Scientist: This site is a groove between helices, and it mixes two chemistries. Greasy and aromatic side chains sit beside a cluster of lysines, with acidic residues close by. A binder has to fill the first without mishandling the charges. The target is an F-BAR domain-containing protein from Tetrapoda, perhaps only one domain of it.
Target sequence: MGEKNNGFDVLYHNMKHGQISTKELSDFMRERSTIEEAYARSMTKLAKSASNYTQLGTFGPVWDVFKTSTEKLAVCHLDLVKKLQELIKELQKYSDEQVKSHKKTKEEVAGTLEAVQNIQSITQALQKAKELYNVKCVDHEKLKKEGAQPKDIEKASLKAGKATESYKRCVEKYAAVKMDFEQKMAETAQVSLSADTLYSITSKHA
The starting binder is a nanobody, numbered straight along its chain rather than by an antibody scheme.
Starting binder: QVQLVESGGGLVQAGGSLRLSCAASGSISVIFAMGWYRQAPGKQRELVAAIEGYFRINYADSVKGRFTLSRDNAKNTVYLQMNSLKPEDTAVYYCNVDTVDDYWGQGTQVTVSS

Predicted structure:
């Protein structure tokens, strides 16, 4: 059984959640950038309209201040758009590296997980083969004790024989799959530590 | 290459039931996770239920006791039985099959009317 704080399933879930969260942050920053650009365009347009009033009487100097400050605000917000675009680019690069690292980790553990799935599959097949063997053997013995027709007794004997061979093959296959499973499980602790390390590093830089 | 076939979505009244199905086909050697996520309009995509690793089932708290995830390993098919449906369960439901590569379905709409 694994330690309670670091199962492979827990590490896998955390890696998946981190990928989804990275996309959400990128989408937020893209929407923020769109809003800032629209604001800057509107402020530039407003500043241009103030030029119509800078030549008018007493308030000309005030309109110059409004025009200039509005233009400066627009430039600041365009600079923020540029910085957001740079940050989005860096986040995408980080996300691509994380996806590549997670895929590499999955490739390293794929054989172990396949061994788990194989032992589960053959265990189910073994249980079913054992049940069928028991049923067919009981049917055969019942017909013999009841003095059924020789033809029916022979039919049941053949079915019991087929079930016996199927059960034997499952036992042999189970033994081979169990050996492979035990080998792969001995290797899993090293791979799990590697995945945990990669996830920890990735989470710190996200 | 893995192909996902989703089915079972639709419109249902509150208190009703739906069963979602997702069959994975193609070259599948190992499955890290199979299950369902959902996304309502204006909300984040969230886990609904998944079999992660070999047989650990993880459910969202909001669906525990109402939804049941099951898997047919021979068919590489995952089922989501959704009972006692509520309007807040309305979303696009996405099948996710995570092998070495991560596969997502196209999504199926589930709408629960009052």
């Amino acid at each position: 059984m694994g330690e309670k704080n670091n199962g492979f399933d827990v590490l896998y879930h955390n890696m998946k959640h981190g990928q989804i969260s990275t996309k959400e942050l990128s989408d937020f920053m893209r929407e923020r950038s769109t809003i800032e650009e629209a604001y800057a365009r509107s402020m530039t347009k407003l500043a241009k309209s103030a030029s119509n009033y800078t030549q008018l009487g007493t308030f000309g100097p005030v309109w110059d201040v409004f025009k200039t400050s509005t233009e400066k605000l627009a430039v600041c917000h365009l600079d923020l758009v540029k910085k957001l675009q740079e940050l989005i680019k860096e986040l995408q690069k980080y996300s691509d590296e994380q996806v590549k690292s997670h895929k590499k980790t999955k490739e390293e553990v794929a054989g172990t997980l396949e061994a788990v799935q194989n032992i589960q599959s053959i265990t189910q097949a073994l249980q079913k083969a054992k049940e069928l063997y028991n049923v067919k053997c009981v049917d055969h013995e019942k017909l013999k004790k009841e003095g059924a027709q020789p033809k029916d007794i022979e039919k049941a004997s053949l079915k019991a024989g087929k079930a016996t061979e199927s059960y034997k093959r499952c036992v042999e296959k189970y033994a081979a799959v169990k050996m492979d499973f035990e080998q792969k499980m001995a290797e899993t602790a090293q791979v799990s530590l590697s995945a945990d390390t990669l996830y920890s590093i990735t989470s710190k830089h996200a | 290459q893995v192909q996902l076939v989703e089915s079972g979505g639709g419109l249902v009244q509150a208190g009703g039931s739906l069963r979602l199905s997702c069959a994975a086909s193609g070259s599948i050697s190992v499955i890290f996770a199979m299950g369902w996520y959902r996304q309502a309009p204006g909300k984040q995509r969230e886990l609904v239920a998944a079999i992660e690793g070999y047989f650990r089932i993880n459910y969202a708290d909001s669906v525990k006791g109402r939804f049941t995830l099951s898997r047919d390993n021979a068919k590489n098919t995952v089922y989501l039985q959704m009972n006692s449906l509520k309007p807040e369960d309305t979303a696009v439901y996405y099948c996710n099959v995570d092998t070495v590569d991560d596969y997502w379905g196209q999504g199926t709409q589930v709408t629960v009317s009052s």
What holds it there?

Colleague: In the model, binder Phe32 and Val30 in CDR1 sit against the greasy part, around target Ala110 and Leu113. In CDR3, binder Asp98, Asp101 and Asp102 pair with target Lys16, Lys103 and Lys106. All of this is computed, the structures and the outcomes alike; no assay stands behind it.

Scientist: I'm planning to introduce Thr99Asp, in the middle of CDR3. What happens to binding?

Colleague: Binding is predicted to fall sharply, so the template stays as it is. Thr99 makes a hydrogen bond through its backbone to target Lys106. With Asp99 the model settles on no reliable placement. An acid near lysines sounds reasonable, so the contacts don't explain this loss.

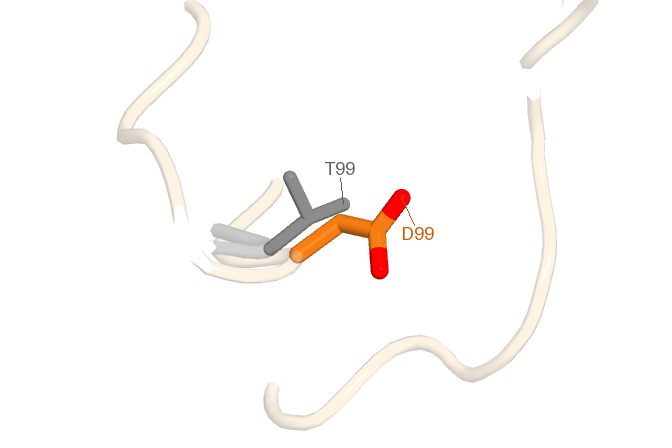
Close-up of Thr99Asp, with the old side chain gray and the new one orange; no target residue (these would be blue) is close enough to be drawn. Each close-up shows one of several predicted models, with close polar atoms joined by dashes; a bond that most other predictions lack is treated as absent in the text.

Scientist: Next candidate: Asp98Arg, also in CDR3. Does it bind more tightly or more loosely than the template?

Colleague: Far more loosely, by prediction, and the template is kept. Asp98 hydrogen-bonds to and packs against target Tyr12, and forms salt bridges with Lys16 and Lys106. No trustworthy pose emerges for Arg98. Probably the reversed charge is repelled by those two lysines.

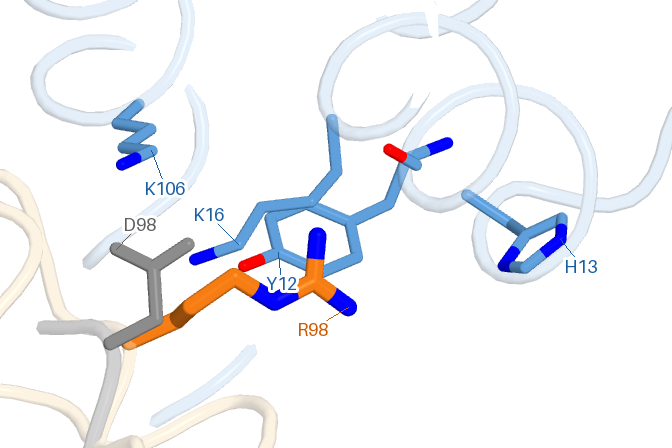
Close-up of Asp98Arg with target residues Tyr12, His13, Lys16 and Lys106.

Scientist: Is a candidate with Arg56Lys in CDR2 and Asp98Met in CDR3 worth synthesizing?

Colleague: No, it is expected to bind much worse, and the template doesn't change. Arg56 packs on target Asp9, while Asp98 serves Tyr12 and the two lysines. The model is unsure where either replacement goes. Methionine has no charge to offer the lysines, a likely factor, though the two mutations can't be separated.

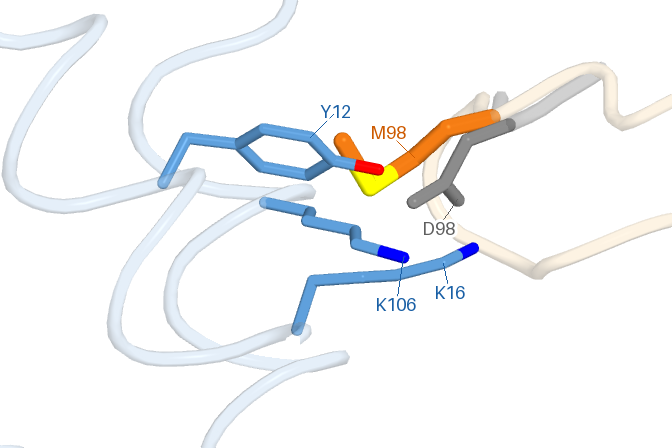
Close-up of Asp98Met with target residues Tyr12, Lys16 and Lys106.

Scientist: With Phe32Ile in CDR1 and Asp102Ile in CDR3, is binding tightened or loosened?

Colleague: Loosened, and by a large margin in the prediction; the template holds. Phe32 lies among target Phe8, Tyr12, Lys106, Val109, Ala110 and Leu113, and Asp102 pairs with Lys16. Neither isoleucine gets a dependable position. Isoleucine is neither aromatic nor charged, so either swap could be costly.

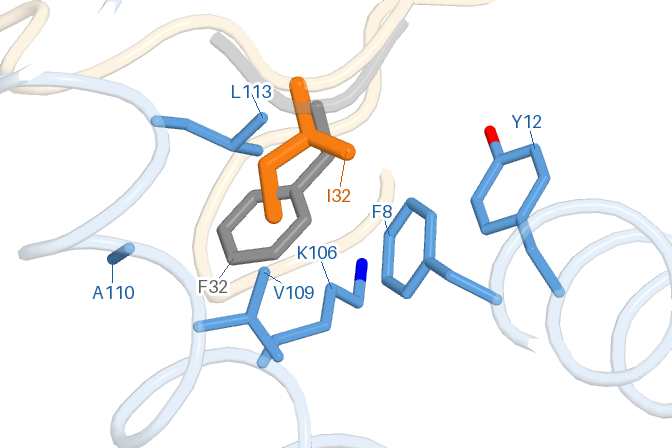
Close-up of Phe32Ile with target residues Phe8, Tyr12, Lys106, Val109, Ala110 and Leu113.

Scientist: Evaluate Val30Arg in CDR1 together with Asp102Asn in CDR3.

Colleague: It probably underperforms the template, which stays. Val30 rests on target Ala110, Leu113 and Glu114; Asp102 holds its salt bridge with Lys16. The modelled pose of the pair can't be relied on. Arginine is bulky and charged for a largely greasy spot, and asparagine gives up a charge. Which matters more is open.

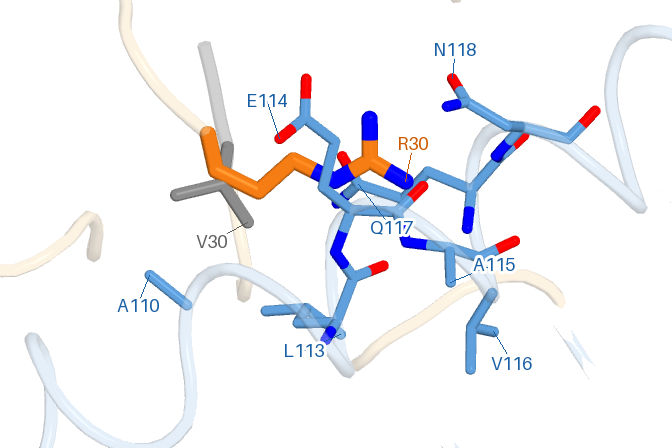
Close-up of Val30Arg with target residues Ala110, Leu113, Glu114, Ala115, Val116, Gln117 and Asn118.

Scientist: I'd like to combine Phe32Trp in CDR1 with Asp98Tyr in CDR3. What happens to binding?

Colleague: It is predicted to decrease, so neither mutation is carried forward. Phe32 has its greasy surroundings and Asp98 its lysines, and the model can't place the new pair with confidence. Tyrosine can't replace the negative charge at 98, which may be the trouble, but tryptophan isn't tested alone here.

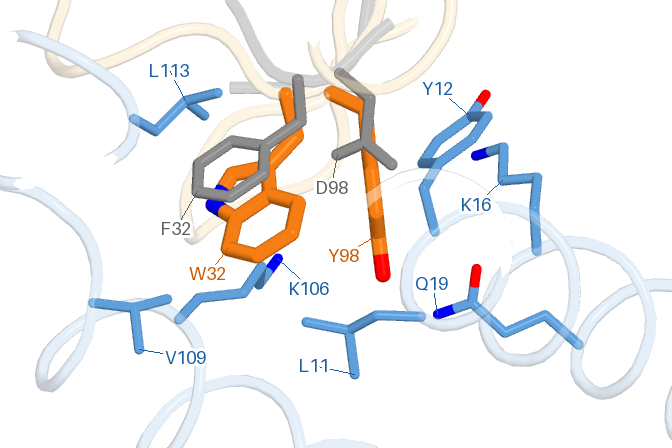
Close-up of Phe32Trp and Asp98Tyr with target residues Leu11, Tyr12, Lys16, Gln19, Lys106, Val109 and Leu113.

Scientist: And Phe32Tyr in CDR1 with Gly53Glu in CDR2: tighter or looser than the template?

Colleague: Looser, according to the prediction, and the template remains. Gly53 only grazes target Asp9 and Leu113, whereas Phe32 is well buried. Neither new side chain has a position to trust. A glutamate near Asp9 risks repulsion, and tyrosine brings a polar group into a greasy pocket; the candidate doesn't say which counts.

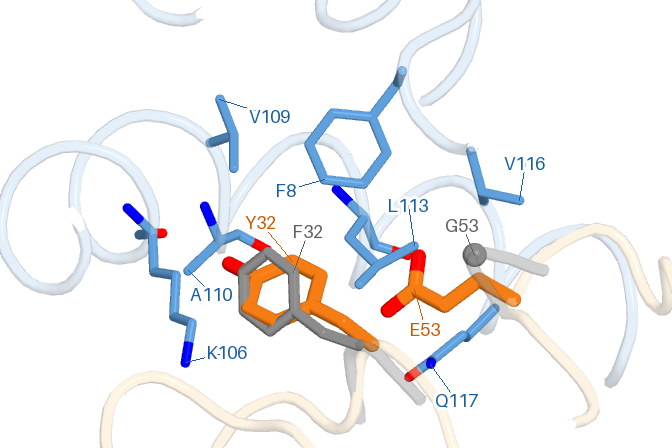
Close-up of Phe32Tyr and Gly53Glu with target residues Phe8, Lys106, Val109, Ala110, Leu113, Val116 and Gln117.

Scientist: Is Val30Leu worth making? It's a small, greasy-for-greasy change in CDR1.

Colleague: Probably not; binding is predicted to be far worse, and the template stands. Val30 packs on target Ala110, Leu113 and Glu114, and the model loses its certainty once leucine is there. Since this mutation is alone, the loss is its own. The longer side chain may simply not fit.

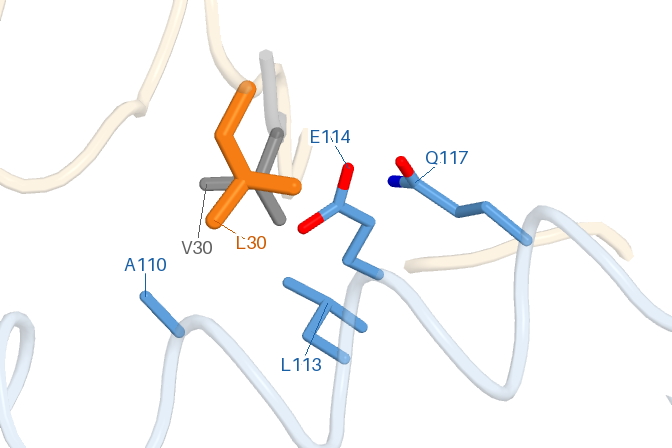
Close-up of Val30Leu with target residues Ala110, Leu113, Glu114 and Gln117.

Scientist: With Asp98Asn and Asp101Glu, both in CDR3, is binding tightened or loosened?

Colleague: Loosened a great deal, by the look of the prediction, so the template is unchanged. Asp98 bridges target Lys16 and Lys106, and Asp101 pairs with Lys103. No firm contacts can be read for the replacements. Asparagine keeps the size of aspartate but drops its charge, a plausible cause, though Asp101Glu may contribute.

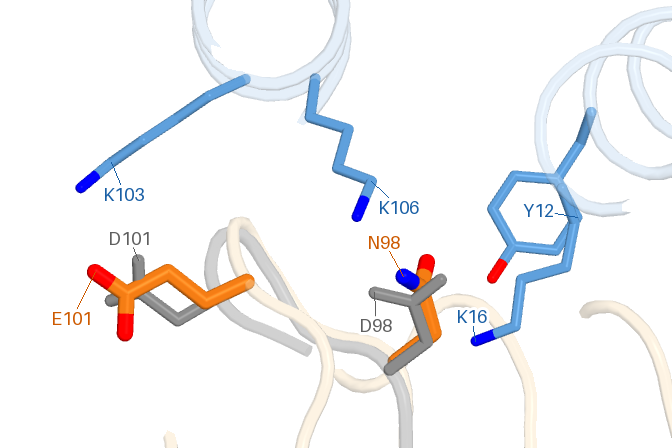
Close-up of Asp98Asn and Asp101Glu with target residues Tyr12, Lys16, Lys103 and Lys106.

Scientist: Evaluate Ala33Ser in CDR1 with Gly53Pro in CDR2.

Colleague: It probably outperforms the template, so Ser33 and Pro53 are both carried forward. Ser33 still packs on target Tyr12, as Ala33 did. Pro53 now lies against Phe8 and Tyr12, where glycine made only glancing contact with Asp9 and Leu113. Binder Phe55 also gains Gln117, while Trp104 loses Lys16. The added greasy surface of proline may help, but the gain belongs to the pair.

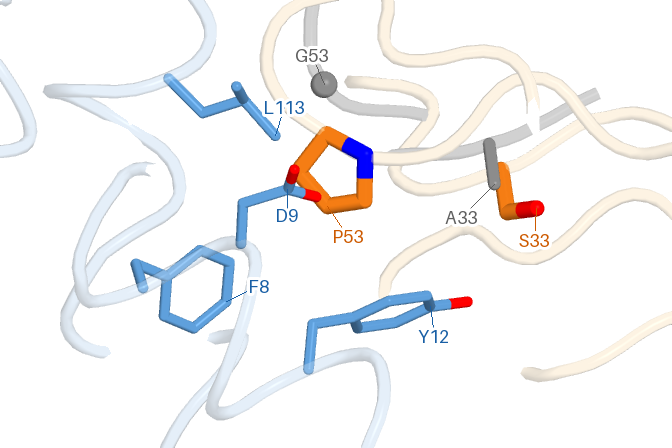
Close-up of Gly53Pro and Ala33Ser with target residues Phe8, Asp9, Tyr12 and Leu113.

Scientist: On that new template, I'm considering Glu52Gln in CDR2 and Val100Pro in CDR3. What happens to binding?

Colleague: A large decrease is predicted, and the template is kept. Glu52 hydrogen-bonds to target His13, despite lying near the like-charged Asp9. Val100 packs on Lys103 and Glu107 and bonds to Lys106 through its backbone. The variant's pose is too uncertain to interpret. Proline's rigidity could disturb the loop, but glutamine isn't cleared either.

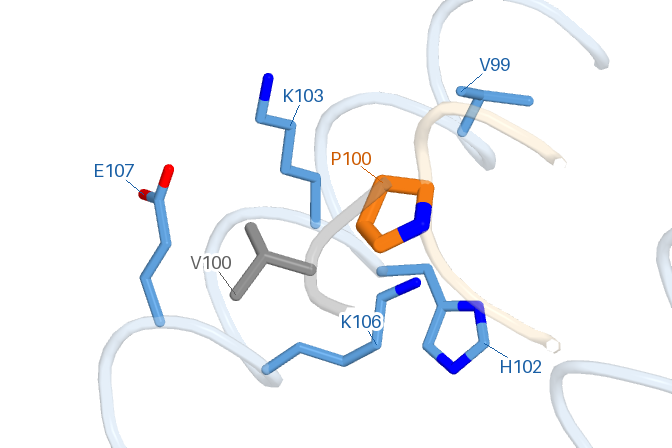
Close-up of Val100Pro with target residues Val99, His102, Lys103, Lys106 and Glu107.

Scientist: Does Asn96Asp, in CDR3, bind more tightly or more loosely than the template?

Colleague: Neither; the prediction puts it about level, and the template keeps Asn96. The asparagine's hydrogen bond to target Lys16 becomes a salt bridge to the same lysine. Lys16 already has Asp98 and Asp102 nearby, so one more negative charge perhaps adds little.

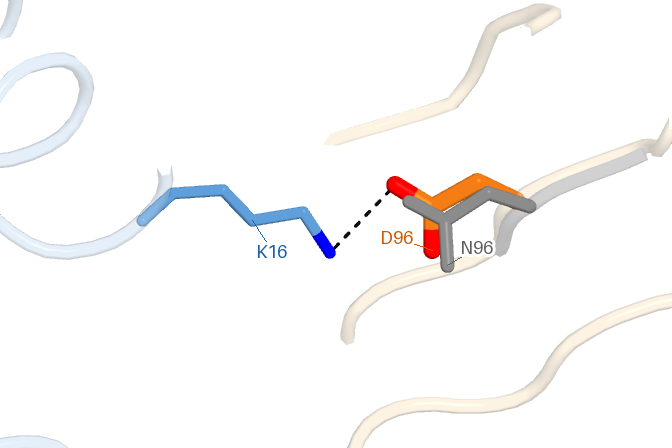
Close-up of Asn96Asp with target residue Lys16.

Scientist: Is Phe32Trp worth another look, this time with Asn58Gln in CDR2?

Colleague: Not in this combination; it is expected to bind worse, and the template stays. Trp32 keeps most of the contacts of Phe32 but drops target Ala110. Gln58 loses the hydrogen bond that Asn58 makes to His13, and Val100 loses its backbone bond to Lys106. The lost polar contacts may outweigh what tryptophan keeps, though the two mutations aren't separated.

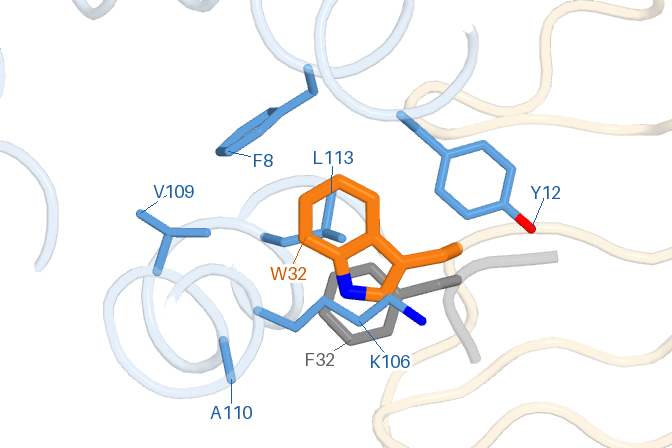
Close-up of Phe32Trp with target residues Phe8, Tyr12, Lys106, Val109, Ala110 and Leu113.

Scientist: With Phe55Trp and Asn58Gln, both in CDR2, is binding tightened or loosened?

Colleague: Loosened, the prediction suggests, so the template is retained. Phe55 packs on target Gln117 and Gln120; in a shifted pose, Trp55 merely brushes Lys82. Gln58 again lacks the bond to His13, and Asp98 no longer packs on Tyr12. Tryptophan's extra bulk may be hard to fit here, but Asn58Gln shares the blame.

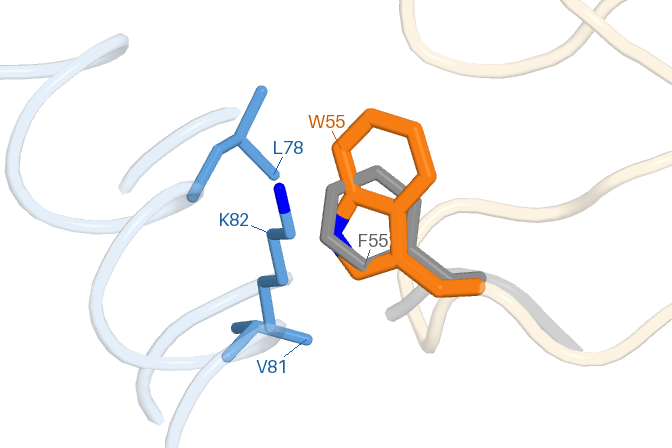
Close-up of Phe55Trp, with the old binder laid onto the new pose and target residues Leu78, Val81 and Lys82.

Scientist: Evaluate Ser33Lys in CDR1 with Glu52Asn in CDR2.

Colleague: It probably matches the template, which carries on unchanged. Ser33 gives up its packing on target Tyr12 and Glu52 its bond to His13, and neither replacement finds a lasting partner. The binder sits in a different pose, so the listed contacts don't explain why the prediction holds level.

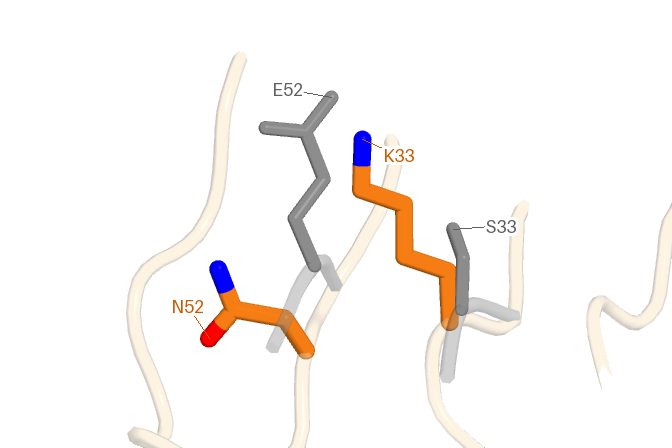
Close-up of Glu52Asn and Ser33Lys, with the old binder laid onto the new pose; no target residue is close enough to be drawn.

Scientist: Now Tyr54Met, in CDR2. What happens to binding?

Colleague: Binding is predicted to increase, and Met54 joins the template. Tyr54 packs on target Phe8, Asp9, Leu113 and Val116. Met54 keeps all four, adds Asn5, and gains a backbone hydrogen bond to Asp9. Neighbouring Glu52, Pro53 and Arg56 also gain contacts with Asp9, while Phe32 loses Phe8. Methionine's flexible, greasy chain probably suits this surface, and here the mutation stands alone.

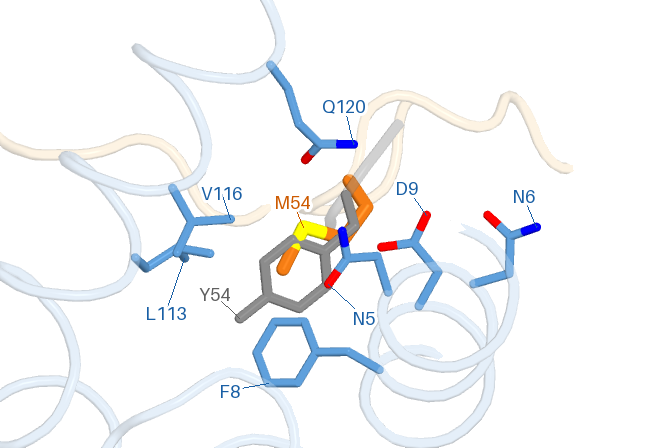
Close-up of Tyr54Met with target residues Asn5, Asn6, Phe8, Asp9, Leu113, Val116 and Gln120.

Scientist: From there, does Phe32Trp in CDR1 with Arg56Glu in CDR2 bind more tightly or more loosely?

Colleague: More tightly than the template, by prediction, so Trp32 and Glu56 are both carried forward. Phe32 touches target Tyr12, Lys106, Val109 and Leu113; Trp32 keeps these and adds Phe8, Leu11 and Met15. Arg56 gives up its bonds to Asn6 and Asp9, and Glu56 instead lies against the like-charged Glu3. The larger aromatic surface is the likelier source of the gain, but that is inference, as the mutations came together.

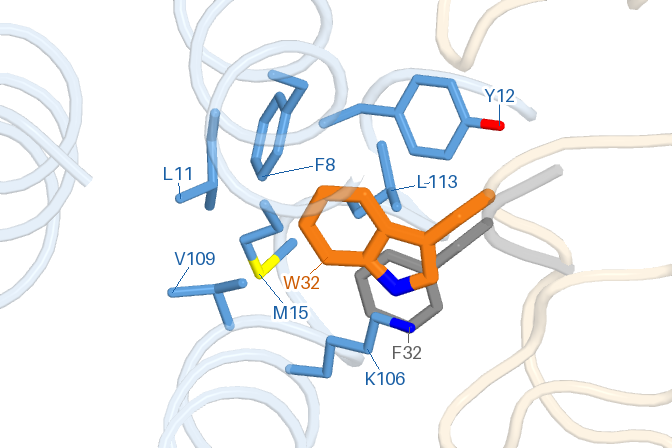
Close-up of Phe32Trp with target residues Phe8, Leu11, Tyr12, Met15, Lys106, Val109 and Leu113.

Scientist: Is Met54Asp worth synthesizing if the goal is tighter binding?

Colleague: No, it is predicted to bind far worse, and Met54 stays. Met54 packs on target Asn6, Phe8, Asp9 and Val116. Asp54 keeps only Asp9 among these, and there like charges meet. A new salt bridge to Lys204 evidently doesn't compensate in the prediction. Swapping a greasy side chain for a charged one is the probable cause.

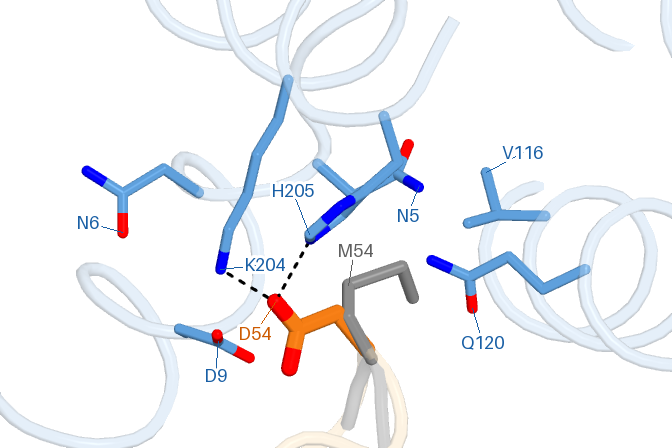
Close-up of Met54Asp with target residues Asn5, Asn6, Asp9, Val116, Gln120, Lys204 and His205.

Scientist: So which design comes out on top?

Colleague: The template with Phe32Trp, Ala33Ser, Gly53Pro, Tyr54Met and Arg56Glu. It is predicted to bind far better than the starting binder, though confidence in its modelled interface is only moderate.
Best design: QVQLVESGGGLVQAGGSLRLSCAASGSISVIWSMGWYRQAPGKQRELVAAIEPMFEINYADSVKGRFTLSRDNAKNTVYLQMNSLKPEDTAVYYCNVDTVDDYWGQGTQVTVSS

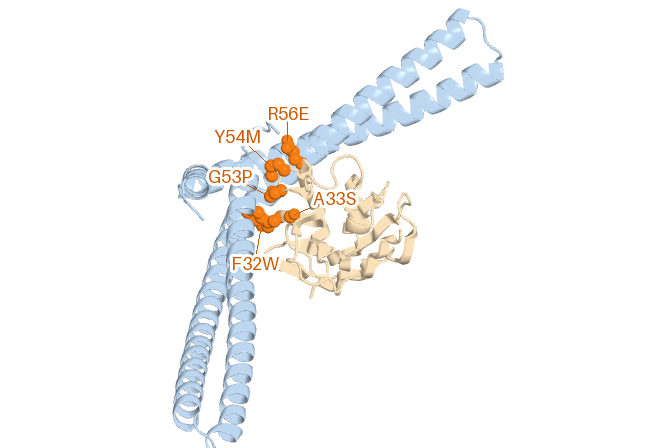
The whole final complex, with the target pale blue, the binder pale orange and the side chains that differ from the start shown as orange spheres.

Scientist: What does this target want from a binder, then?

Colleague: The predictions favor a greasy centre flanked by acids. At binder position 32, they favor a large aromatic facing target Tyr12, Val109 and Leu113. Tryptophan is in the best design, yet it lost in two other combinations, so its value seems to depend on its neighbours. Position 30 favors valine: leucine alone is much worse, and arginine fell short alongside another mutation. Position 54 wants a greasy, uncharged side chain, with methionine ahead of tyrosine and aspartate far behind.

Scientist: And the lysines?

Colleague: Keep Asp98 facing Lys16 and Lys106. Arginine there is much worse on its own, and methionine, tyrosine and asparagine all lost in company. Asp101 and Asp102 are best left alone too, though they were never tested singly. Position 96 accepts asparagine or aspartate equally. Leave Thr99 as it is, even without a clear reason.

Scientist: What remains uncertain?

Colleague: Pro53 and Ser33 look favorable only as a pair. Asn58Gln and Phe55Trp are poor bets, but neither was isolated. Glu56 came in with Trp32, so it's no general case for acid near Glu3. Above all, avoid positive charge facing the lysines, and avoid trading greasy contacts for charge beside Asp9.